# Pairing a minibinder with the strands of Immunity protein 50

A site built from β-strands poses two chemical problems at once. Its exposed backbone groups need hydrogen-bond partners to replace water, while its side chains, some greasy and some charged, need compatible neighbours. Here such a site, on Immunity protein 50 from Streptomyces, was paired with an 82-residue minibinder.

Target sequence: MSWTSLLRNPEGITSVYQGNPPDLVGVQLHEVVLRTDGQTLTLRLDLARYPEQPPRKWAVQRFNTTQVEISFSGIKEIALEGFGTDIRADVSLTSENGVTLDVTSSEARIRAVADTVFISKLTAYANEV

Starting binder: DKEEIELKFKEDDKKDYKENYKFESDNFKLTINVEIKGGKHSVSLELKAKGGGKVEVRLRFKDNELTITIKTDSKDLKLKLQ

The two are predicted to dock like this:
């Protein structure tokens, strides 16, 4: 079962990947944001695989990296540990009385429980390093 | 009109460390627990909204550094250390 099946809005990412989105193994985590507006948690991360047939707008700009902001609403619990700039992580989403988020890496761990999950931003860029 | 606080925590070989940060205003209460034990780092957060103001807590991971940024539309932000 793909993580995208838990999304309130799976169509954007499934369309970009022609029905075969990457899993959330080995993603690069850049940012975590908590907001009181809606009790939300947002993860900004780079997916481990760029689409084979990217949208035209991405292809003409020679992008090579897909970045998503995955947002969780109605946060009930959150715990974070870790440091570093190179947070390469495995992200697990499970459906157990809402959505349970578990981000695991050698340097960081994030756990959260929320009501719903959705993609709040889907973009691409050229990774210059 | 807006207030911003920034906390930075770098990985190093220092001893065990434990600190509790409490931020409070009319609009929110935020508790951050930072613990370093056996070289392993742990940060936990509890954020409770109060009233109608907006609070954003941003964690950014870069250069072996965790940056925690707290932005609020509250003017009376107070920090307590334990």
């Amino acid at each position: 079962m793909s993580w995208t099946s838990l999304l309130r809005n799976p169509e954007g990412i499934t369309s970009v990947y022609q029905g075969n989105p990457p899993d959330l193994v080995g993603v690069q985590l850049h940012e975590v944001v908590l907001r009181t507006d809606g009790q939300t948690l947002t993860l900004r991360l780079d997916l481990a695989r760029y689409p084979e047939q990217p949208p035209r707008k991405w292809a003409v700009q020679r992008f090579n990296t897909t970045q998503v902001e995955i947002s969780f609403s109605g946060i009930k619990e959150i715990a974070l540990e870790g440091f570093g700039t190179d947070i390469r992580a495995d992200v697990s989403l499970t459906s157990e009385n809402g959505v349970t988020l578990d981000v695991t890496s050698s340097e960081a761990r994030i756990r959260a429980v929320a009501d719903t999950v959705f993609i709040s931003k889907l973009t691409a860029y050229a990774n210059e390093v | 009109d807006k207030e911003e606080i920034e906390l930075k925590f770098k990985e190093d070989d220092k001893k065990d460390y434990k600190e509790n940060y409490k931020f409070e205003s009319d609009n929110f209460k935020l508790t951050i627990n930072v613990e370093i034990k056996g070289g392993k780092h742990s940060v936990s957060l509890e954020l409770k909204a109060k009233g109608g103001g907006k609070v954003e807590v941003r964690l950014r991971f870069k250069d072996n550094e965790l940056t925690i940024t707290i932005k609020t539309d509250s003017k009376d932000l107070k920090l307590k250390l334990q």

All structures and effects on binding described here came from computational prediction, not from laboratory measurement. Each variant was made from the running best, initially the starting binder, and compared with it.

## F9W + L66W

Binder residues F9, in strand 1, and L66, in strand 6, both rested against target F83. Replacing the pair with tryptophans was predicted to destabilize the complex severely. The binder could no longer be placed reliably on the target. Two bulky indole rings may have overcrowded the space around target F83, though neither could be blamed individually.

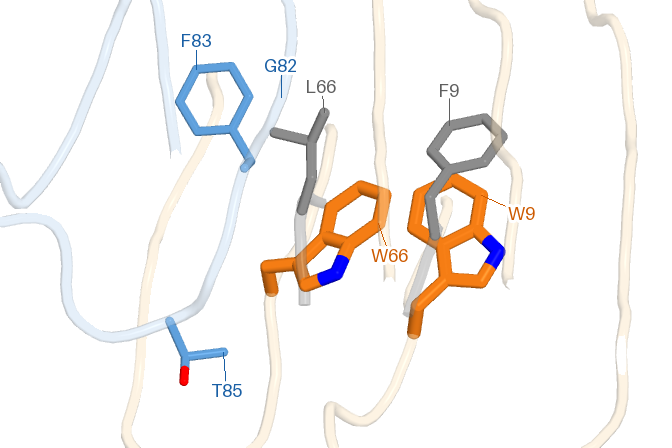
F9W and L66W near target G82, F83 and T85, with old side chains in gray, new ones in orange and target residues in blue. These views use one predicted model apiece and draw its polar contacts as dashes; a bond that most other predictions lack is treated as absent in the text.

## E11K + G53A

Both replacements fell in binder loops, where E11 lay near the similarly charged target E107 and G53 grazed target T36. The variant ranked higher and became the running best. K11 had no consistent partner in this model, while the A53 backbone hydrogen-bonded to target T36. Relief of charge repulsion, a less flexible loop, or both could have accounted for the gain.

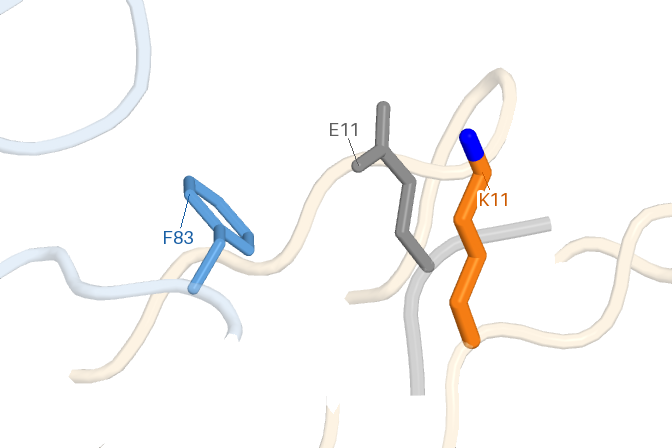
E11K, shown with target F83.

## V43N

In binder strand 4, V43 made only glancing contact with target L80 and E81. Asparagine was predicted to stabilize the complex and was carried forward. N43 paired its backbone with target G82 and F83, lay against F83 and hydrogen-bonded through its side chain to that residue's backbone. Binder L45 also gained backbone pairing with target L80, while binder K40 and H41 met target E107 and G84, respectively. The amide probably helped align the whole strand with the target.

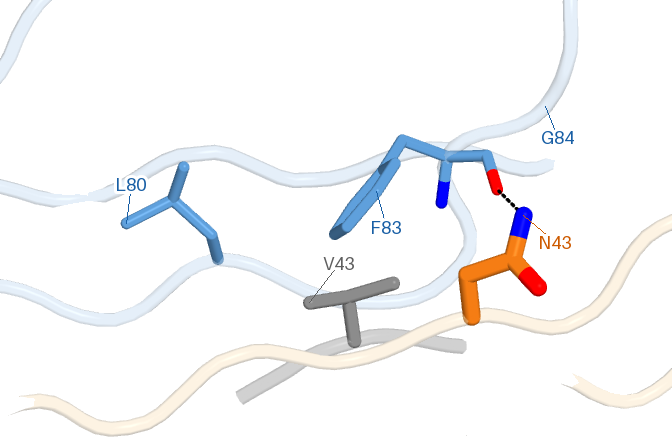
V43N beside target L80, F83 and G84.

## S44K

The next binder residue, S44, sat against target E81. With lysine there, the modelled interface deteriorated, and serine stayed. K44 formed no salt bridge with the glutamate and only brushed target L80, while binder N43 lost its backbone pairing with target F83. A long side chain may have disturbed the strand alignment, despite its complementary charge.

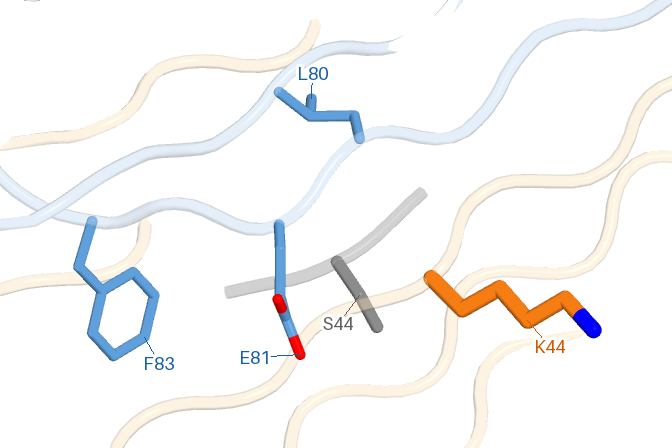
S44K with target L80, E81 and F83.

## K54Y + V57W

Binder loop residue K54 touched target D37, and V57, in strand 5, paired its backbone with target L34. The double replacement ranked far lower and was discarded. Both contacts survived, and W57 added packing against target L34 and L80, but binder N43 lost its hydrogen bonds to target F83. The added bulk may have displaced strand 4, although the two replacements were not tested separately.

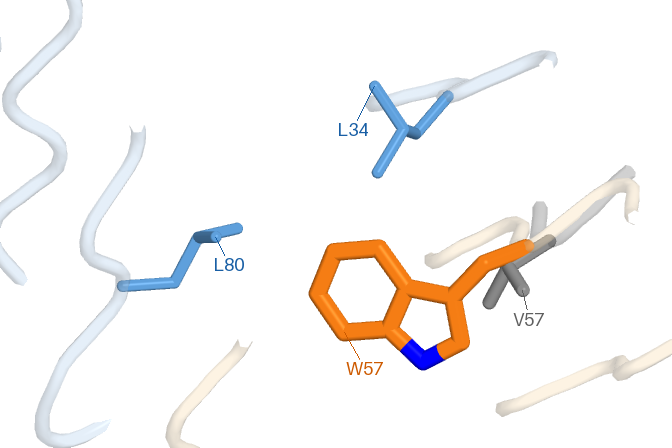
V57W near target L34 and L80.

## K40R + A53T

K40, in binder strand 4, leaned on target E107, and the backbone of binder A53 bonded to target T36. Arginine and threonine were predicted to be tolerated, leaving the running best unchanged. R40 scarcely reached target E107, whereas T53 kept the hydrogen bond, as might be expected of an interaction made by the main chain.

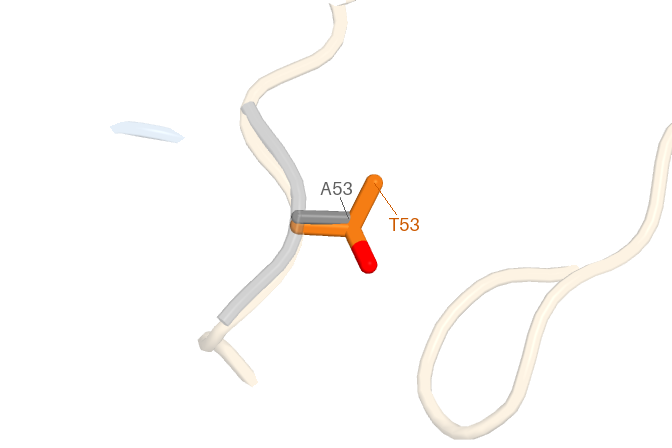
A53T, with no target residue close enough to be drawn.

## H41L

H41, in binder strand 4, lay against target loop residues G84 and T85. The predicted effect of leucine was negative, so histidine remained. L41 only skimmed target F83, G84 and T85, and the backbone pairing between binder N43 and target F83 disappeared. A flat, polar ring probably suited this loop better than a branched hydrocarbon.

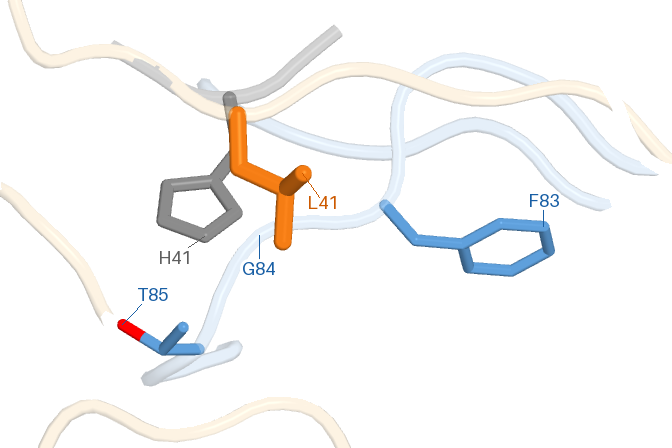
H41L beside target F83, G84 and T85.

## L66K

In the running best, binder L66 covered target F83, G84 and T85. Lysine was predicted to be damaging and was not kept. K66 hydrogen-bonded to the backbone of target F83 but no longer touched G84, and binder N43 lost its backbone pairing with target F83. The new bond apparently did not repay the cost of putting a charge against a largely nonpolar patch.

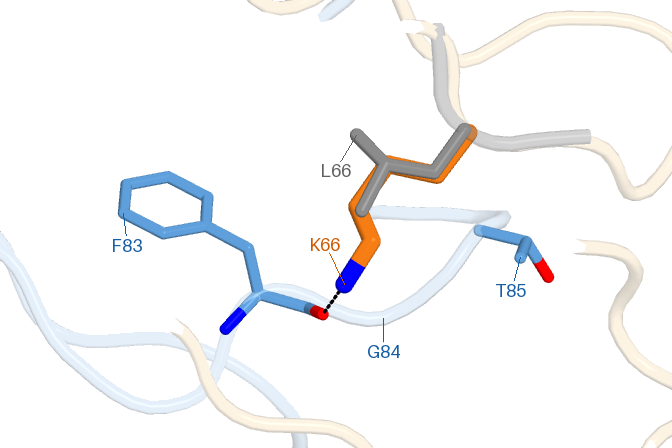
L66K with target F83, G84 and T85.

## F61Y

F61, in binder strand 5, nestled among target L29, H30, E31, F83, G84, T85 and I87, and paired its backbone with H30. The tyrosine variant ranked lower and was dropped. Y61 retained most of these neighbours, but binder H41 lost contact with target G84, and binder N43 lost backbone pairing with target F83. In such close quarters, even an added hydroxyl may have shifted the adjoining strand.

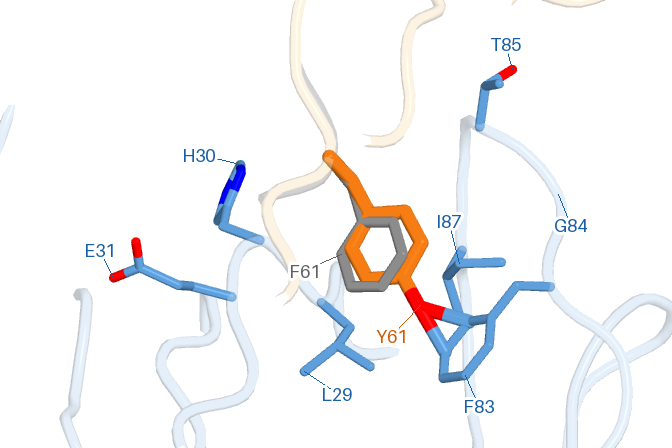
F61Y among target L29, H30, E31, F83, G84, T85 and I87.

## R58W

R58, in binder strand 5, lay across target E31 and V33, forming a salt bridge with E31 while sitting near the target's positive R35. Tryptophan ranked about the same and was not adopted. W58 still covered target E31 and V33. Losing an attraction and a repulsion together may have left the balance roughly where it was.

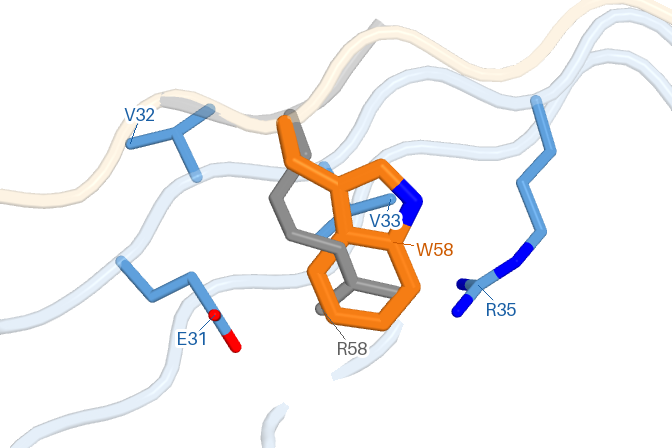
R58W with target E31, V32, V33 and R35.

## V55S

Binder V55, in strand 5, used its backbone to hydrogen-bond with target T36. Serine was predicted to destabilize the complex, and valine was retained. S55 preserved that bonding and also packed against target T36, yet farther away binder H41 and N43 lost contacts with target G84 and F83. The local contacts did not explain the result; valine's stronger preference for β-strands may have mattered.

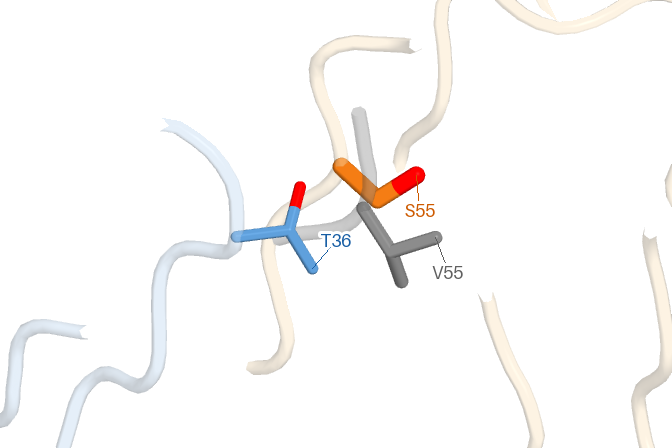
V55S next to target T36.

## R58I

Binder R58, with its salt bridge to target E31 and its packing against target V33, was next replaced by isoleucine. The predicted effect was neutral, and arginine stayed. I58 touched both target residues, as tryptophan had. Together these variants suggested that covering this surface was enough, with or without a charge.

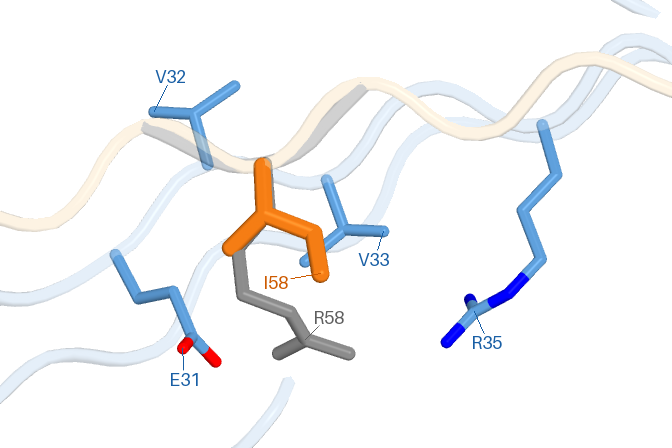
R58I with target E31, V32, V33 and R35.

## L47Y

L47, in binder strand 4, rested on target T36. With tyrosine, the modelled interface deteriorated sharply, and the variant was set aside. Y47 reached target L34, T36, I75 and I78 and paired its backbone with I78, while binder A49 paired with target K76. However, target F83 lost its backbone pairing with binder N43 and its packing with binder L45. The ring seemed to favor a shifted pose whose new contacts were a poor exchange for the old.

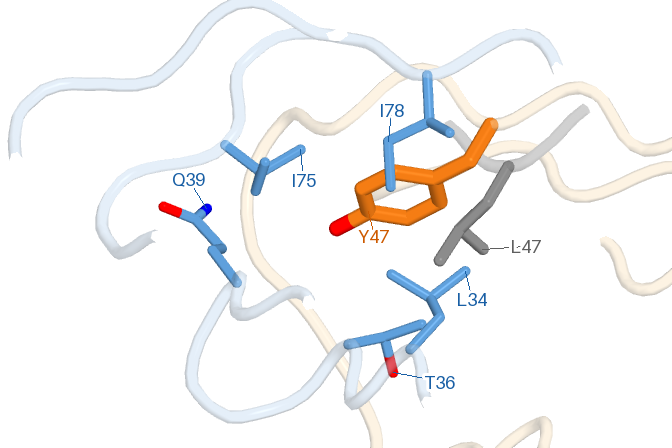
L47Y with target L34, T36, Q39, I75 and I78, the old binder overlaid on the new pose.

## S44K + V57Y

Binder S44 contacted target E81, and binder V57 shared backbone bonding with target L34. Lysine and tyrosine at these positions ranked lower and were not carried forward. K44 again only grazed target L80 and Y57 kept its backbone pairing, but binder N43 lost its hydrogen bonds to target F83. Since S44K had ranked lower alone, the tyrosine's contribution remained unclear.

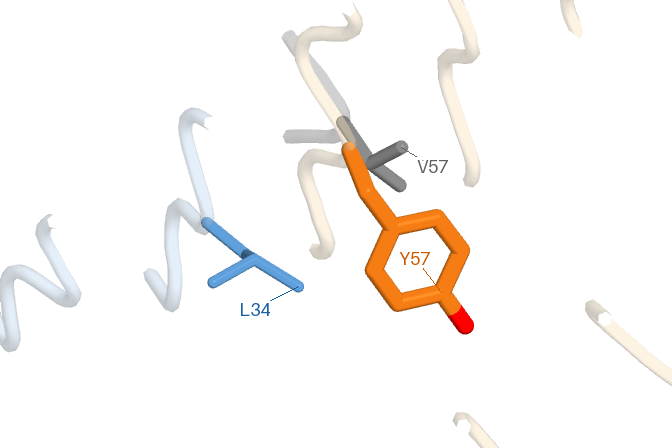
V57Y beside target L34.

## L59K

L59, in binder strand 5, paired its backbone with target V32 and set its side chain against target V32 and F83. Lysine was predicted to be highly damaging and was rejected. No dependable arrangement of the complex emerged. The likely cause was the cost of stripping water from a charged amine between nonpolar side chains.

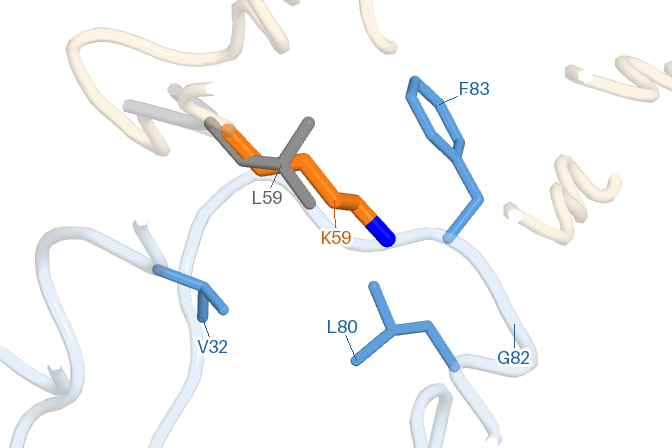
L59K near target V32, L80, G82 and F83.

## S44L + L59M

This variant put leucine at binder S44, next to target E81, and methionine at binder L59, which bridged target V32 and F83. The predicted effect was negative, and the running best stood. L44 made only marginal contact with target L80 and E81. M59 kept its backbone pairing and its contact with target F83, but stopped packing against target V32. Either extra bulk at 44 or a poorer fit at 59 could have been responsible.

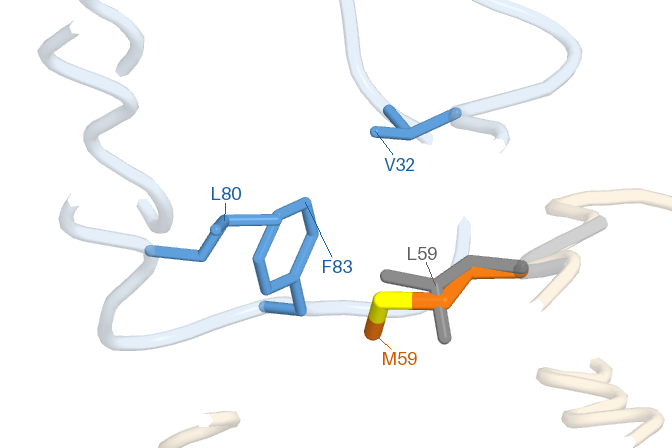
L59M with target V32, L80 and F83.

## G51E

G51 lay in a binder loop and had no lasting contact with the target. Glutamate was predicted to be advantageous and joined the running best. E51 also lacked a steady partner, so contacts did not explain the gain. It may have restricted the loop's motion or offset the binder's nearby lysines.

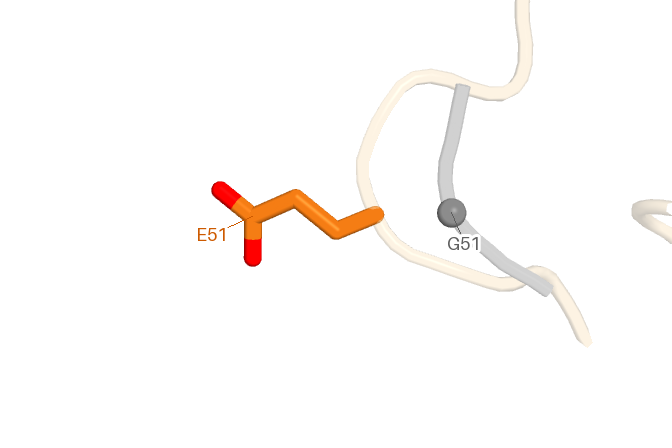
G51E, with no target residue near enough to be drawn.

## R60T + L66A

R60, in binder strand 5, formed a salt bridge with target E31 near the like-charged target R44, while binder L66 covered target F83, G84 and T85. The two replacements were predicted to destabilize the complex greatly, and neither was kept. T60 hydrogen-bonded to target E31, A66 reached only target T85, and binder H41 lost its packing on the target loop. Alanine may have left a cavity, though the lost salt bridge could also have contributed.

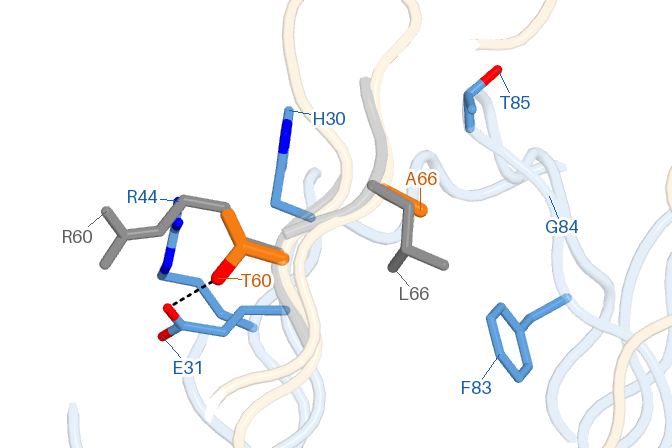
R60T and L66A with target H30, E31, R44, F83, G84 and T85.

## R60K

Here binder R60, the salt-bridge partner of target E31, was replaced alone. Lysine was predicted to be tolerated but brought no gain, so arginine remained. K60 merely brushed target H30, E31 and R44. The salt bridge therefore seemed dispensable, at least while the position stayed positively charged.

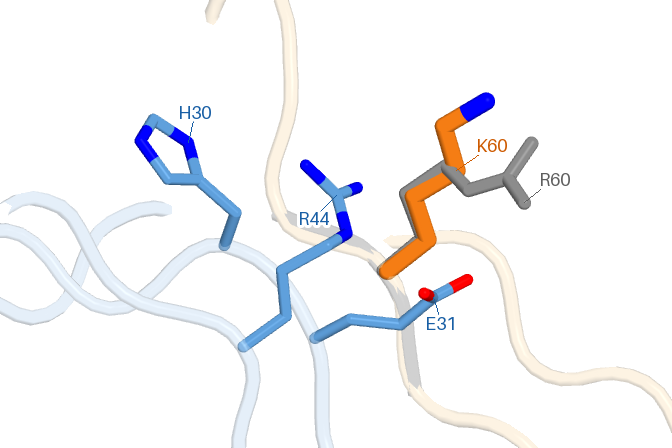
R60K near target H30, E31 and R44.

## E11K + V43N + G51E + G53A

The overall best design carried these four replacements. It ranked far higher than the starting binder, and its interface was predicted with confidence.

Final binder: DKEEIELKFKKDDKKDYKENYKFESDNFKLTINVEIKGGKHSNSLELKAKEGAKVEVRLRFKDNELTITIKTDSKDLKLKLQ

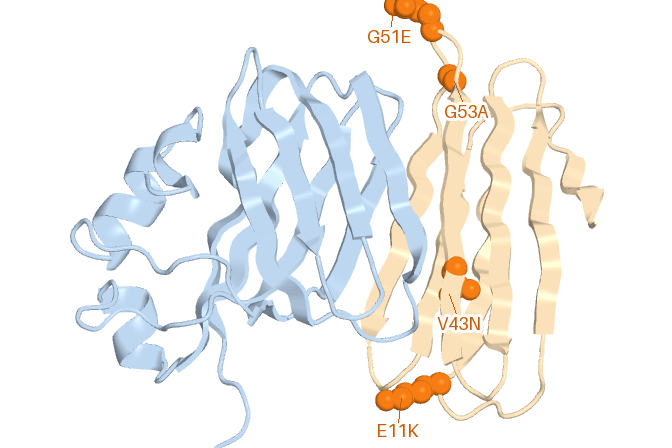
The final complex, with the target in pale blue, the binder in pale orange and side chains that differ from the start as orange spheres.

## What this target wants from a binder

The predictions favored backbone pairing along two stretches of the target: binder strand 5 with target H30 to T36, and binder strand 4 with target L80 to F83. Asparagine at binder position 43 supported the second pairing. Its backbone bond to target F83 was missing from many lower-ranked variants, even those that gained other contacts.

Around target F83 and the following loop, the models favored nonpolar side chains of fitting size, namely binder L59, F61 and L66, with histidine at 41. They also preferred a small serine at binder position 44, leucine at 47 and β-branched valine at 55. Binder position 58 accepted arginine, tryptophan or isoleucine, and 60 accepted lysine. In the binder's loops, glutamate at 51 was favored, as was the combination of lysine at 11 and alanine at 53.

The predictions argued against lysine at binder positions 44, 59 and 66, and against tyrosine at 47 or 61. Large aromatics at 57, tryptophan at 9 or 66, and alanine at 66 were also suspect, though seen only in double replacements. Overall, predicted binding was best served by keeping both strands paired and target F83 snugly covered.